User: I have a 63-residue minibinder aimed at a bacterial alkyl hydroperoxide reductase subunit C/thiol specific antioxidant domain-containing protein.

Target: MKLPVPQTPSAKSYLGLTGEGSFAISQIKAQVVIIEIFNMYCSNCQREAPKVNELYRAVDKDPNLKGKIKIIGIGAGNTPLEAEVFRKNYQVPFPLFPDEDYAIHKAIGEVRTPFFICAKRNADGSLNVFHTNKGGFQAPAQFLKQIVTLSGL

Starting design: NFNLPEMIDLFRREGKDDEGRREAFKVLVREVKAAQPFKSELDAFQYAFKYYQQIMDQLEREQ

Structure prediction before any mutation:
């Protein structure tokens, strides 16, 4: 699964990427990667955005988790413009990527949005999905605690 | 100014799923661009999206 390397220096640095062009999600410099599958026109995704931002802040403020858990969003069927509109409108502090042709969305089973995929780094450097969440989560702190428990962080 | 009540009616009719909302949003973007100039497509989309949020909030309250 490949995504374009962010042009924004802060997003590139956040993900720990050094190249250009495209990258595999396994190249993200993190022990746990949380992926939100969203769509700009999805009402539930719009309502969830503040809670996902709170999740990001909870990770960023915890010295035991900062840098170990990283979050991205993938906009099922959204153009680059639509992804940027969503990011700016909800002040999303983590990178969002378009999935304009639904290629990623199809590969993961055409899930209803929002959908969360949580993967952890194995000793061999690969990522293993250890948890998924269908729909929005209830409380960011509880969701984070669940992720920490299930991943072994 | 564009016709917001007409846009609300459009979203009420067509905005039942993501595809319908996308198509209705395209109409909203055209309407706001006809009513005032924008420096970029992104600016027009951002402006239209704020009204989209107002429209969708209203329609949710109607349910």
């Amino acid at each position: 699964m490949k995504l374009p390397v962010p042009q924004t220096p802060s997003a590139k640095s956040y993900l720990g990427l050094t190249g250009e062009g495209s990258f595999a999600i396994s190249q993200i410099k993190a022990q746990v990667v949380i992926i939100e599958i969203f769509n700009m026109y999805c009402s539930n995704c719009q309502r969830e955005a503040p809670k996902v931002n709170e999740l990001y802040r909870a990770v960023d403020k915890d010295p035991n988790l900062k840098g170990k858990i990283k979050i991205i969003g993938i906009g099922a069927g959204n153009t680059p413009l639509e992804a940027e509109v969503f990011r700016k409108n909800y002040q999303v502090p983590f990178p969002l990527f378009p999935d304009e042709d639904y290629a990623i969305h199809k590969a993961i089973g055409e899930v209803r949005t929002p959908f969360f995929i949580c993967a952890k780094r194995n000793a061999d450097g690969s990522l293993n999905v250890f948890h998924t969440n269908k729909g929005g989560f209830q409380a960011p702190a509880q969701f984070l605690k669940q992720i920490v428990t299930l991943s072994g962080l | 100014n564009f016709n917001l009540p007409e846009m609300i009616d459009l979203f009420r009719r067509e905005g039942k799923d993501d595809e319908g909302r996308r198509e209705a949003f395209k109409v909203l973007v055209r309407e706001v661009k006809a009513a005032q100039p924008f420096k970029s497509e992104l600016d027009a989309f951002q402006y239209a999206f704020k009204y989209y949020q107002q429209i969708m909030d209203q329609l949710e309250r109607e349910q």

How does it sit?

Expert: All structures and outcomes here are computed predictions, not measurements. On the binder's second helix, Arg21, Arg22 and Phe25 gather around target Tyr41, in a loop. On its third helix, Leu42, Phe45 and Phe49 lie along the target helix spanning Leu81 to Tyr90, while Tyr52, Gln53 and Glu60 make polar contacts. Each step makes a mutation in the baseline, the best design so far.

User: Binder Phe45 rests against target Leu81 and Val85. Is Phe45Met an upgrade or a downgrade?

Expert: A predicted upgrade, and it becomes the baseline. Methionine keeps both contacts and adds target Glu82, perhaps because a flexible chain follows this surface better than a rigid ring.

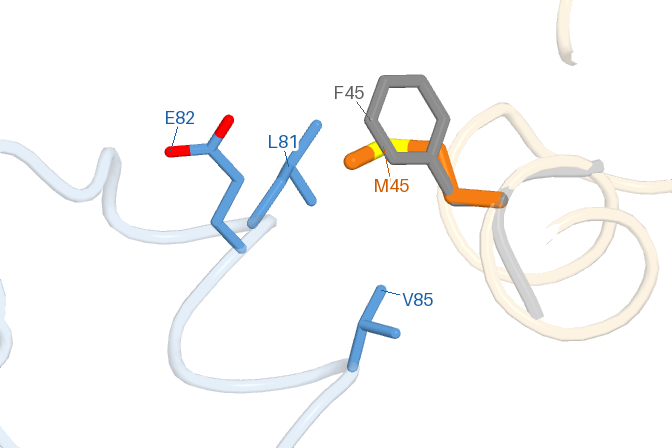
Phe45Met, with the old side chain gray, the new one orange, and target Leu81, Glu82 and Val85 blue. Each close-up shows one of several predicted models, with close polar atoms joined by dashes; the discussion ignores those that don't recur across predictions.

User: Binder Glu60 forms a salt bridge with target Arg47. Does Glu60Gln enhance binding?

Expert: No, predicted binding is essentially unaltered, so Glu60 stays. Neutral glutamine only grazes Arg47, suggesting the charge pair contributes little.

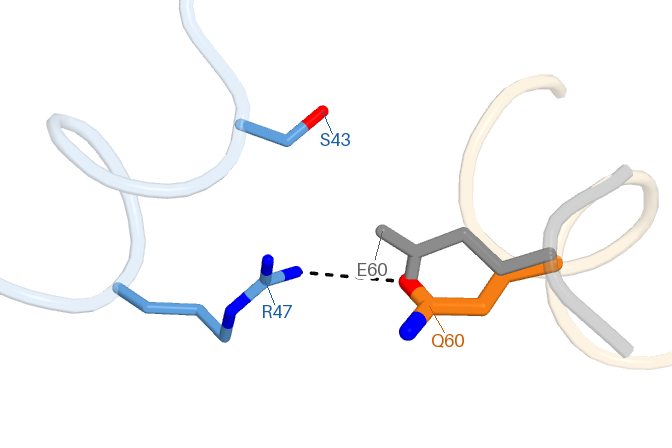
Glu60Gln with target Ser43 and Arg47.

User: Binder Arg21 lies against target Tyr41 and hydrogen-bonds to its backbone. Should Arg21Leu be considered a downgrade?

Expert: No, it is modelled as a lateral move and is not kept. Leucine loses the hydrogen bond but still touches Tyr41, which may be enough here.

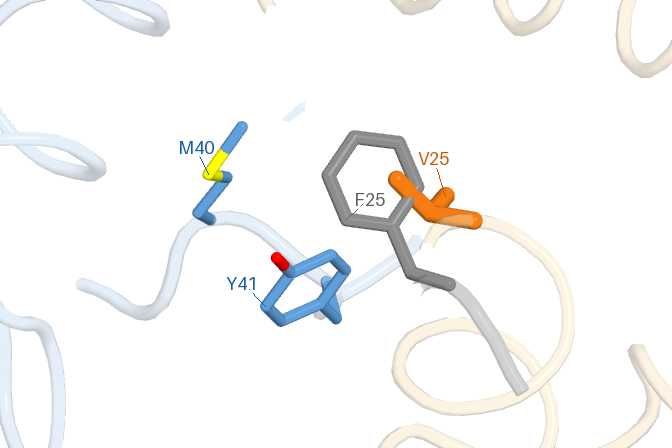
Phe25Val with target Met40 and Tyr41.

User: Binder Phe25 contacts target Met40 and Tyr41. Does Phe25Val, the step that comes just before Arg21Leu, give the target a stronger partner?

Expert: No, an equivalent one in the prediction, so Phe25 stays. Valine keeps only Tyr41. Binder Met45 picks up target Met40, possibly compensating, and several neighbouring contacts rearrange.

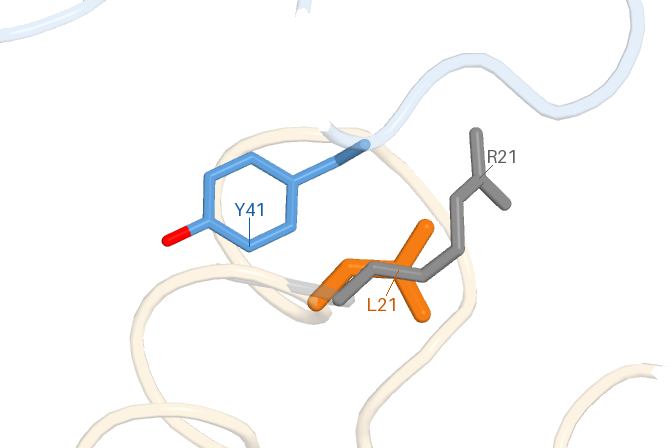
Arg21Leu with target Tyr41.

User: Binder Phe49 nestles among target Met40, Val85, Asn89 and Tyr90. Does Phe49His improve binding over the baseline?

Expert: No, predicted binding declines, and Phe49 stays. Histidine keeps those neighbours and hydrogen-bonds to Asn89, while binder Lys50 loses its own bond to that residue. This largely nonpolar patch probably prefers a hydrophobic ring to a polar one.

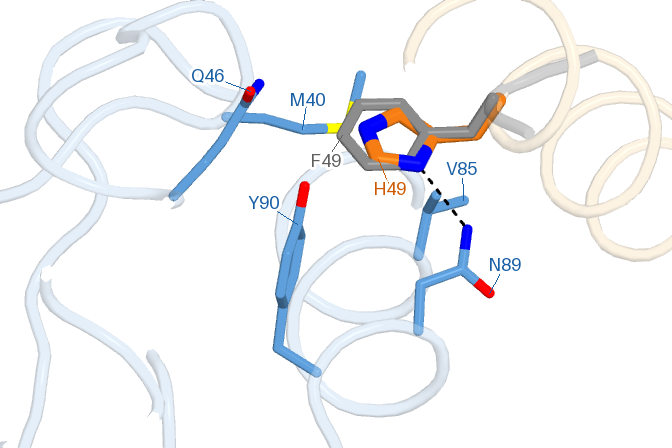
Phe49His with target Met40, Val85, Asn89 and Tyr90.

User: Back to binder Phe25, against target Met40 and Tyr41. Is the binder worse after Phe25Trp?

Expert: Yes, it is predicted to bind far worse, so the mutation is dropped. Tryptophan keeps both contacts and hydrogen-bonds to target Glu82. Despite gains elsewhere, binder Arg22 loses its salt bridge to Glu82, binder Arg21 its packing against Tyr41, and binder Lys50 its bond to target Asn89. Since valine is tolerated, crowding is a plausible cause.

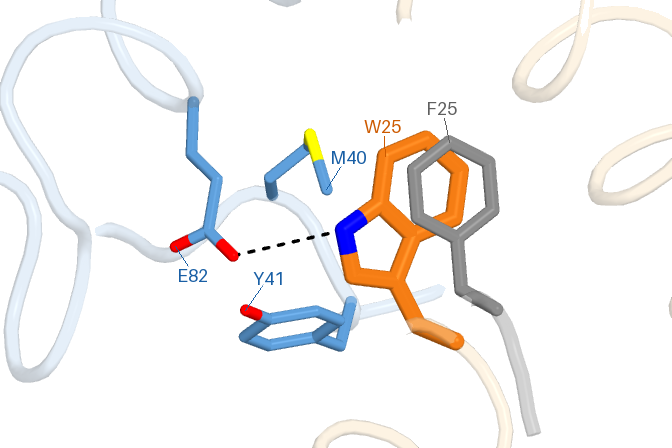
Phe25Trp with target Met40, Tyr41 and Glu82.

User: Binder Arg21 has both packing and a backbone hydrogen bond with target Tyr41. Is Arg21Gln an upgrade or a downgrade?

Expert: Neither; the prediction is a sideways move, and Arg21 stays. Glutamine touches Tyr41 without the bond, and binder Tyr52 gains a hydrogen bond to target Gln46. As with leucine, arginine's bond looks dispensable.

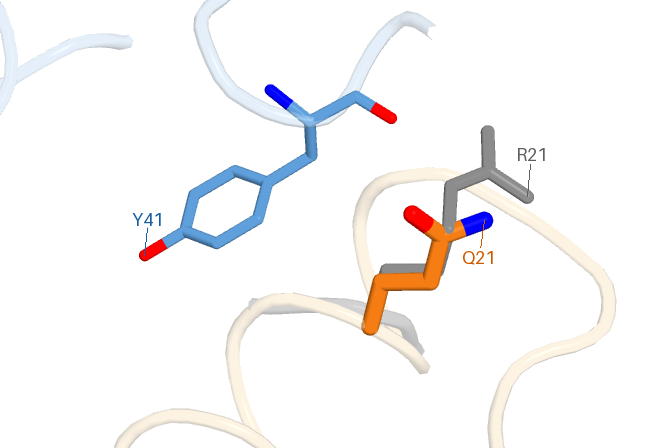
Arg21Gln with target Tyr41.

User: Does Glu60Trp, replacing the binder's salt-bridge partner for target Arg47, enhance binding?

Expert: No, computed binding is about the same, and the baseline holds. Tryptophan finds no lasting contact with the target, which again suggests that this position carries little of the interface.

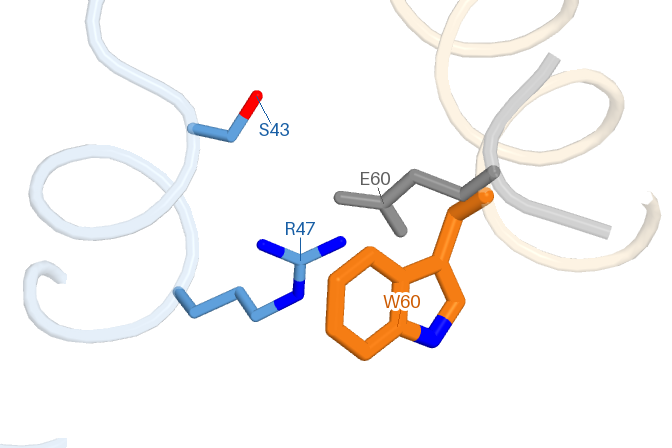
Glu60Trp with target Ser43 and Arg47.

User: Binder Lys50, on the third helix, hydrogen-bonds to target Asn89. Should Lys50Asn count as a downgrade?

Expert: No, essentially a lateral move in the model, so Lys50 stays. The shorter asparagine only brushes Asn89. The bond may be worth little because water can satisfy the same groups.

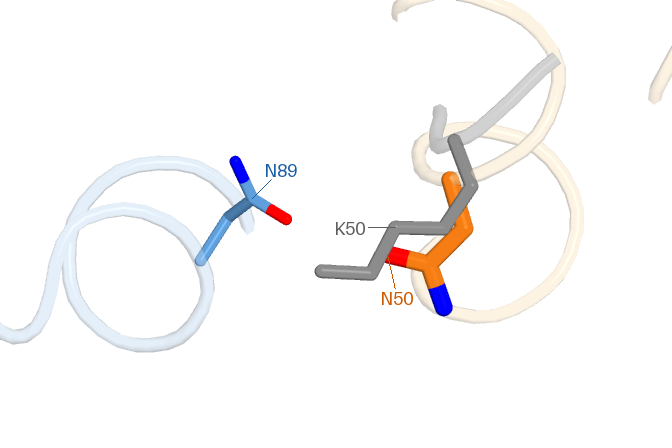
Lys50Asn with target Asn89.

User: Binder Asp18, on the second helix, sits against target Asn39. Does Asp18Ala give the target a stronger partner?

Expert: No, an equivalent one is predicted, and it is not carried forward. Alanine touches target Tyr41 instead, apparently trading one modest contact for another.

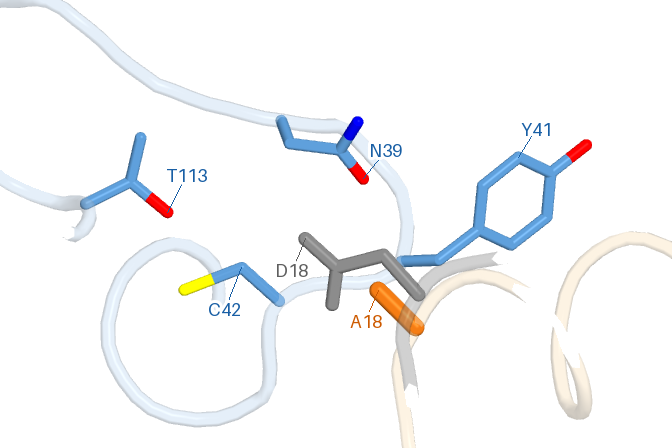
Asp18Ala with target Asn39, Tyr41 and Cys42.

User: Binder Arg22 leans on target Tyr41, hydrogen-bonds to the Gly77 backbone and forms a salt bridge with Glu82. Does Arg22Phe improve binding?

Expert: No, predicted binding declines sharply, so Arg22 stays. Phenylalanine touches Tyr41 but makes neither polar link, and binder Arg21 and Tyr52 stop packing against that tyrosine. A ring seems a poor substitute for arginine's charged, hydrogen-donating tip.

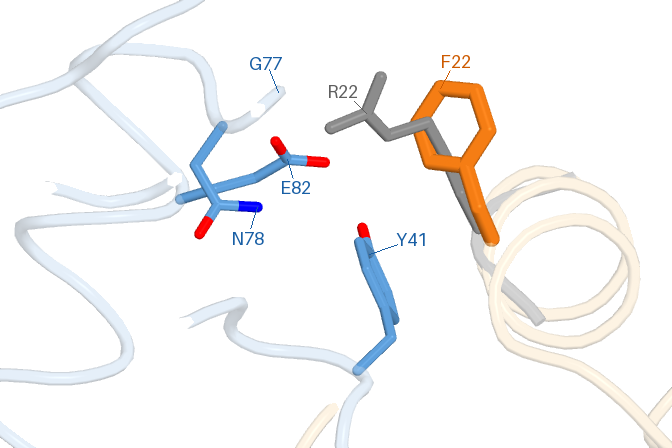
Arg22Phe with target Tyr41, Gly77 and Glu82.

User: Binder Gln53 hydrogen-bonds to target Tyr90. Is the binder worse after Gln53Trp?

Expert: Yes, it is expected to bind worse, and the baseline holds. Tryptophan exchanges that bond for contact with target Gln46, while binder Arg21 loses its packing against target Tyr41. The bulky ring may shift how the binder sits.

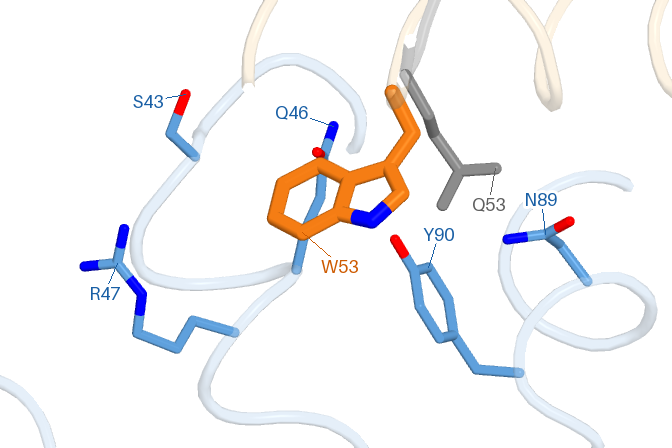
Gln53Trp with target Gln46, Asn89 and Tyr90.

User: Binder Tyr52 touches target Tyr41 and hydrogen-bonds to its backbone. Is Tyr52Trp an upgrade or a downgrade?

Expert: A predicted downgrade, so Tyr52 stays. Tryptophan spreads across target Met40, Tyr41 and Gln46 but loses the backbone bond. Wider contact apparently does not make up for a well-placed hydroxyl.

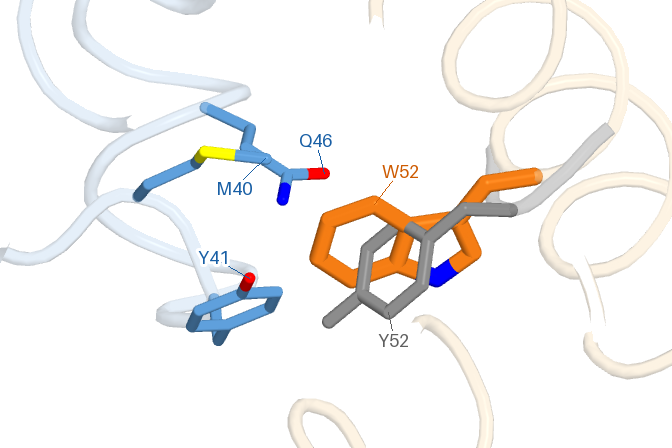
Tyr52Trp with target Met40, Tyr41 and Gln46.

User: Returning to binder Arg22, which links target Tyr41, Gly77 and Glu82, does Arg22Thr enhance binding?

Expert: No, it greatly reduces predicted binding and is dropped. Threonine keeps only the Tyr41 contact. A small polar residue and a large aromatic one both lose the links to Gly77 and Glu82, which points to a need for arginine's reach and polar tip.

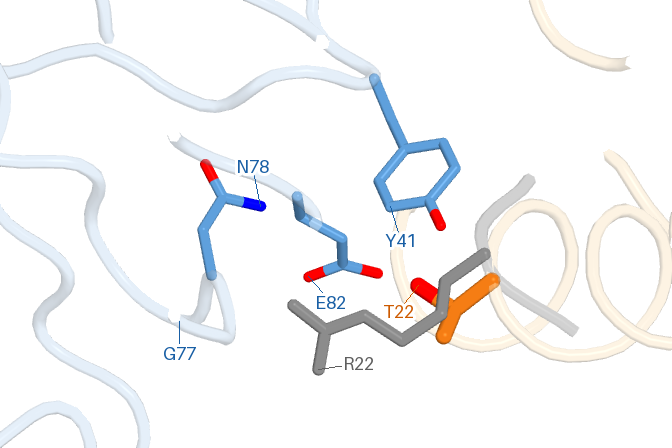
Arg22Thr with target Tyr41, Gly77 and Glu82.

User: Should Gln53Leu, replacing the binder's hydrogen-bond partner for target Tyr90, be considered a downgrade?

Expert: No, a predicted upgrade, and it joins Met45 in the baseline. Leucine gives up the bond and settles against target Gln46. Tryptophan makes the same exchange and fares worse, so the benefit probably depends on a nonpolar side chain of moderate size.

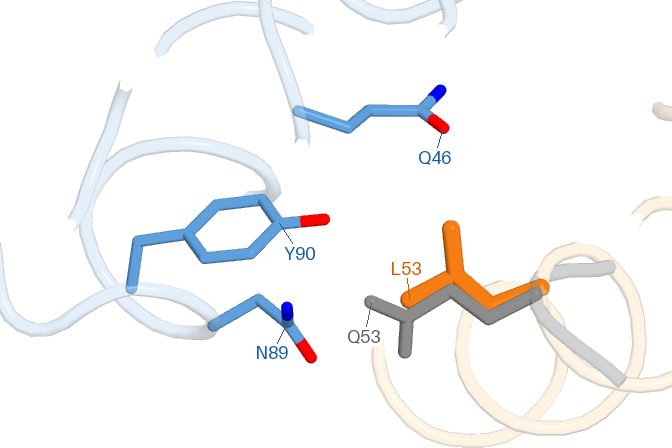
Gln53Leu with target Gln46, Asn89 and Tyr90.

User: Binder Leu42 fits against target Leu81, Glu84, Val85 and Lys88. Does Leu42Tyr give the target a stronger partner?

Expert: No, a weaker one by prediction, so Leu42 stays. Tyrosine loses Lys88 and keeps the others, while binder Gln46 gains contact with target Val85. Branched leucine may match this helix face better than a long, flat ring.

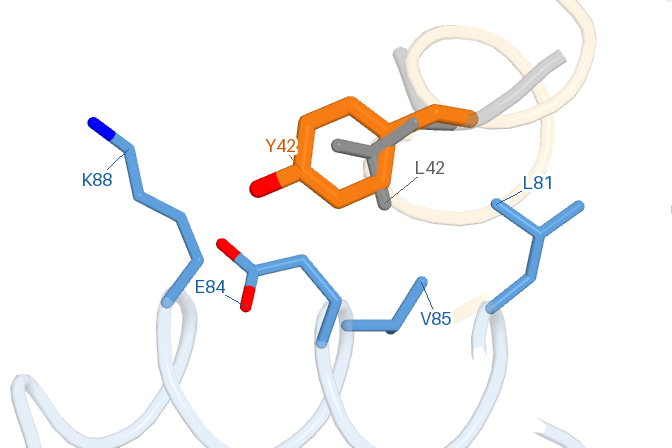
Leu42Tyr with target Leu81, Glu84, Val85 and Lys88.

User: In the current baseline, binder Asp18 only skims target Asn39, Tyr41 and Cys42. Does Asp18Leu improve binding?

Expert: Yes, predicted binding improves, and the mutation is kept. Leucine makes firm contact with those same loop residues. Alanine brings no gain on the earlier baseline, so filling the space likely matters more than removing the charge.

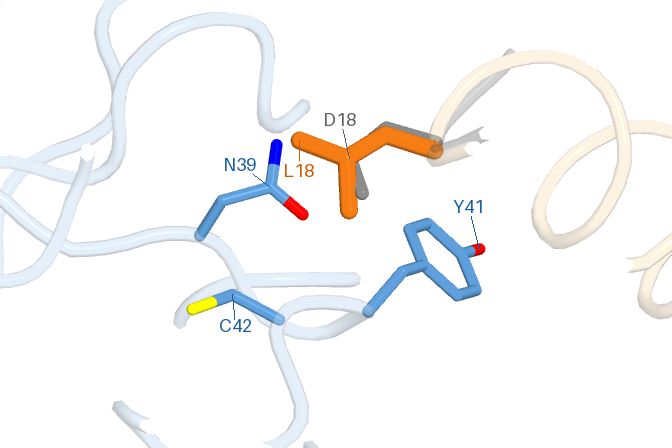
Asp18Leu with target Asn39, Tyr41 and Cys42.

User: Which design is best overall?

Expert: The one carrying Phe45Met, Gln53Leu and Asp18Leu. It is predicted to bind far better than the start, and its interface is modelled with confidence.

Final design: NFNLPEMIDLFRREGKDLEGRREAFKVLVREVKAAQPFKSELDAMQYAFKYYLQIMDQLEREQ

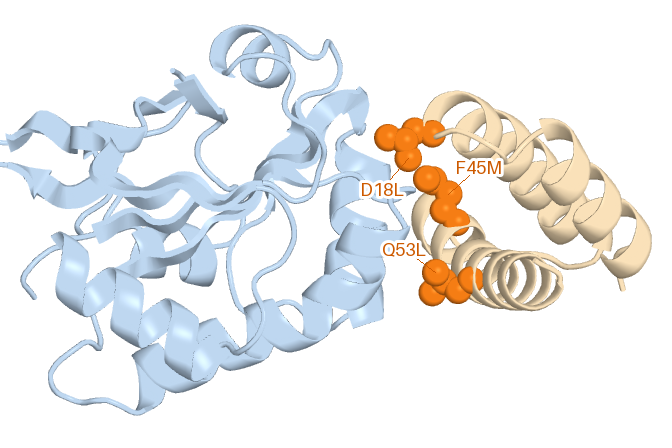
The final complex, with the target pale blue, the binder pale orange, and binder Leu18, Met45 and Leu53 as orange spheres.

User: What does this target want from a binder?

Expert: The predictions favor well-fitted nonpolar side chains around a few specific polar links. At the target loop from Asn39 to Cys42, they favor leucine at binder position 18 and tyrosine at 52, bonded to the Tyr41 backbone. Binder position 22 calls for arginine reaching the backbone of target Gly77. That bond persists in the final design, although the salt bridge to Glu82 does not.

Along the target helix from Leu81 to Tyr90, they favor binder Leu42, Met45 and Phe49, with binder Leu53 nearby against target Gln46. Binder positions 21, 50 and 60 tolerate the substitutions tried, and position 25 accepts phenylalanine or valine.

The predictions argue most strongly against replacing binder Arg22 or putting tryptophan at 25. They also disfavor tryptophan at 52 or 53, tyrosine at 42 and polar histidine at 49.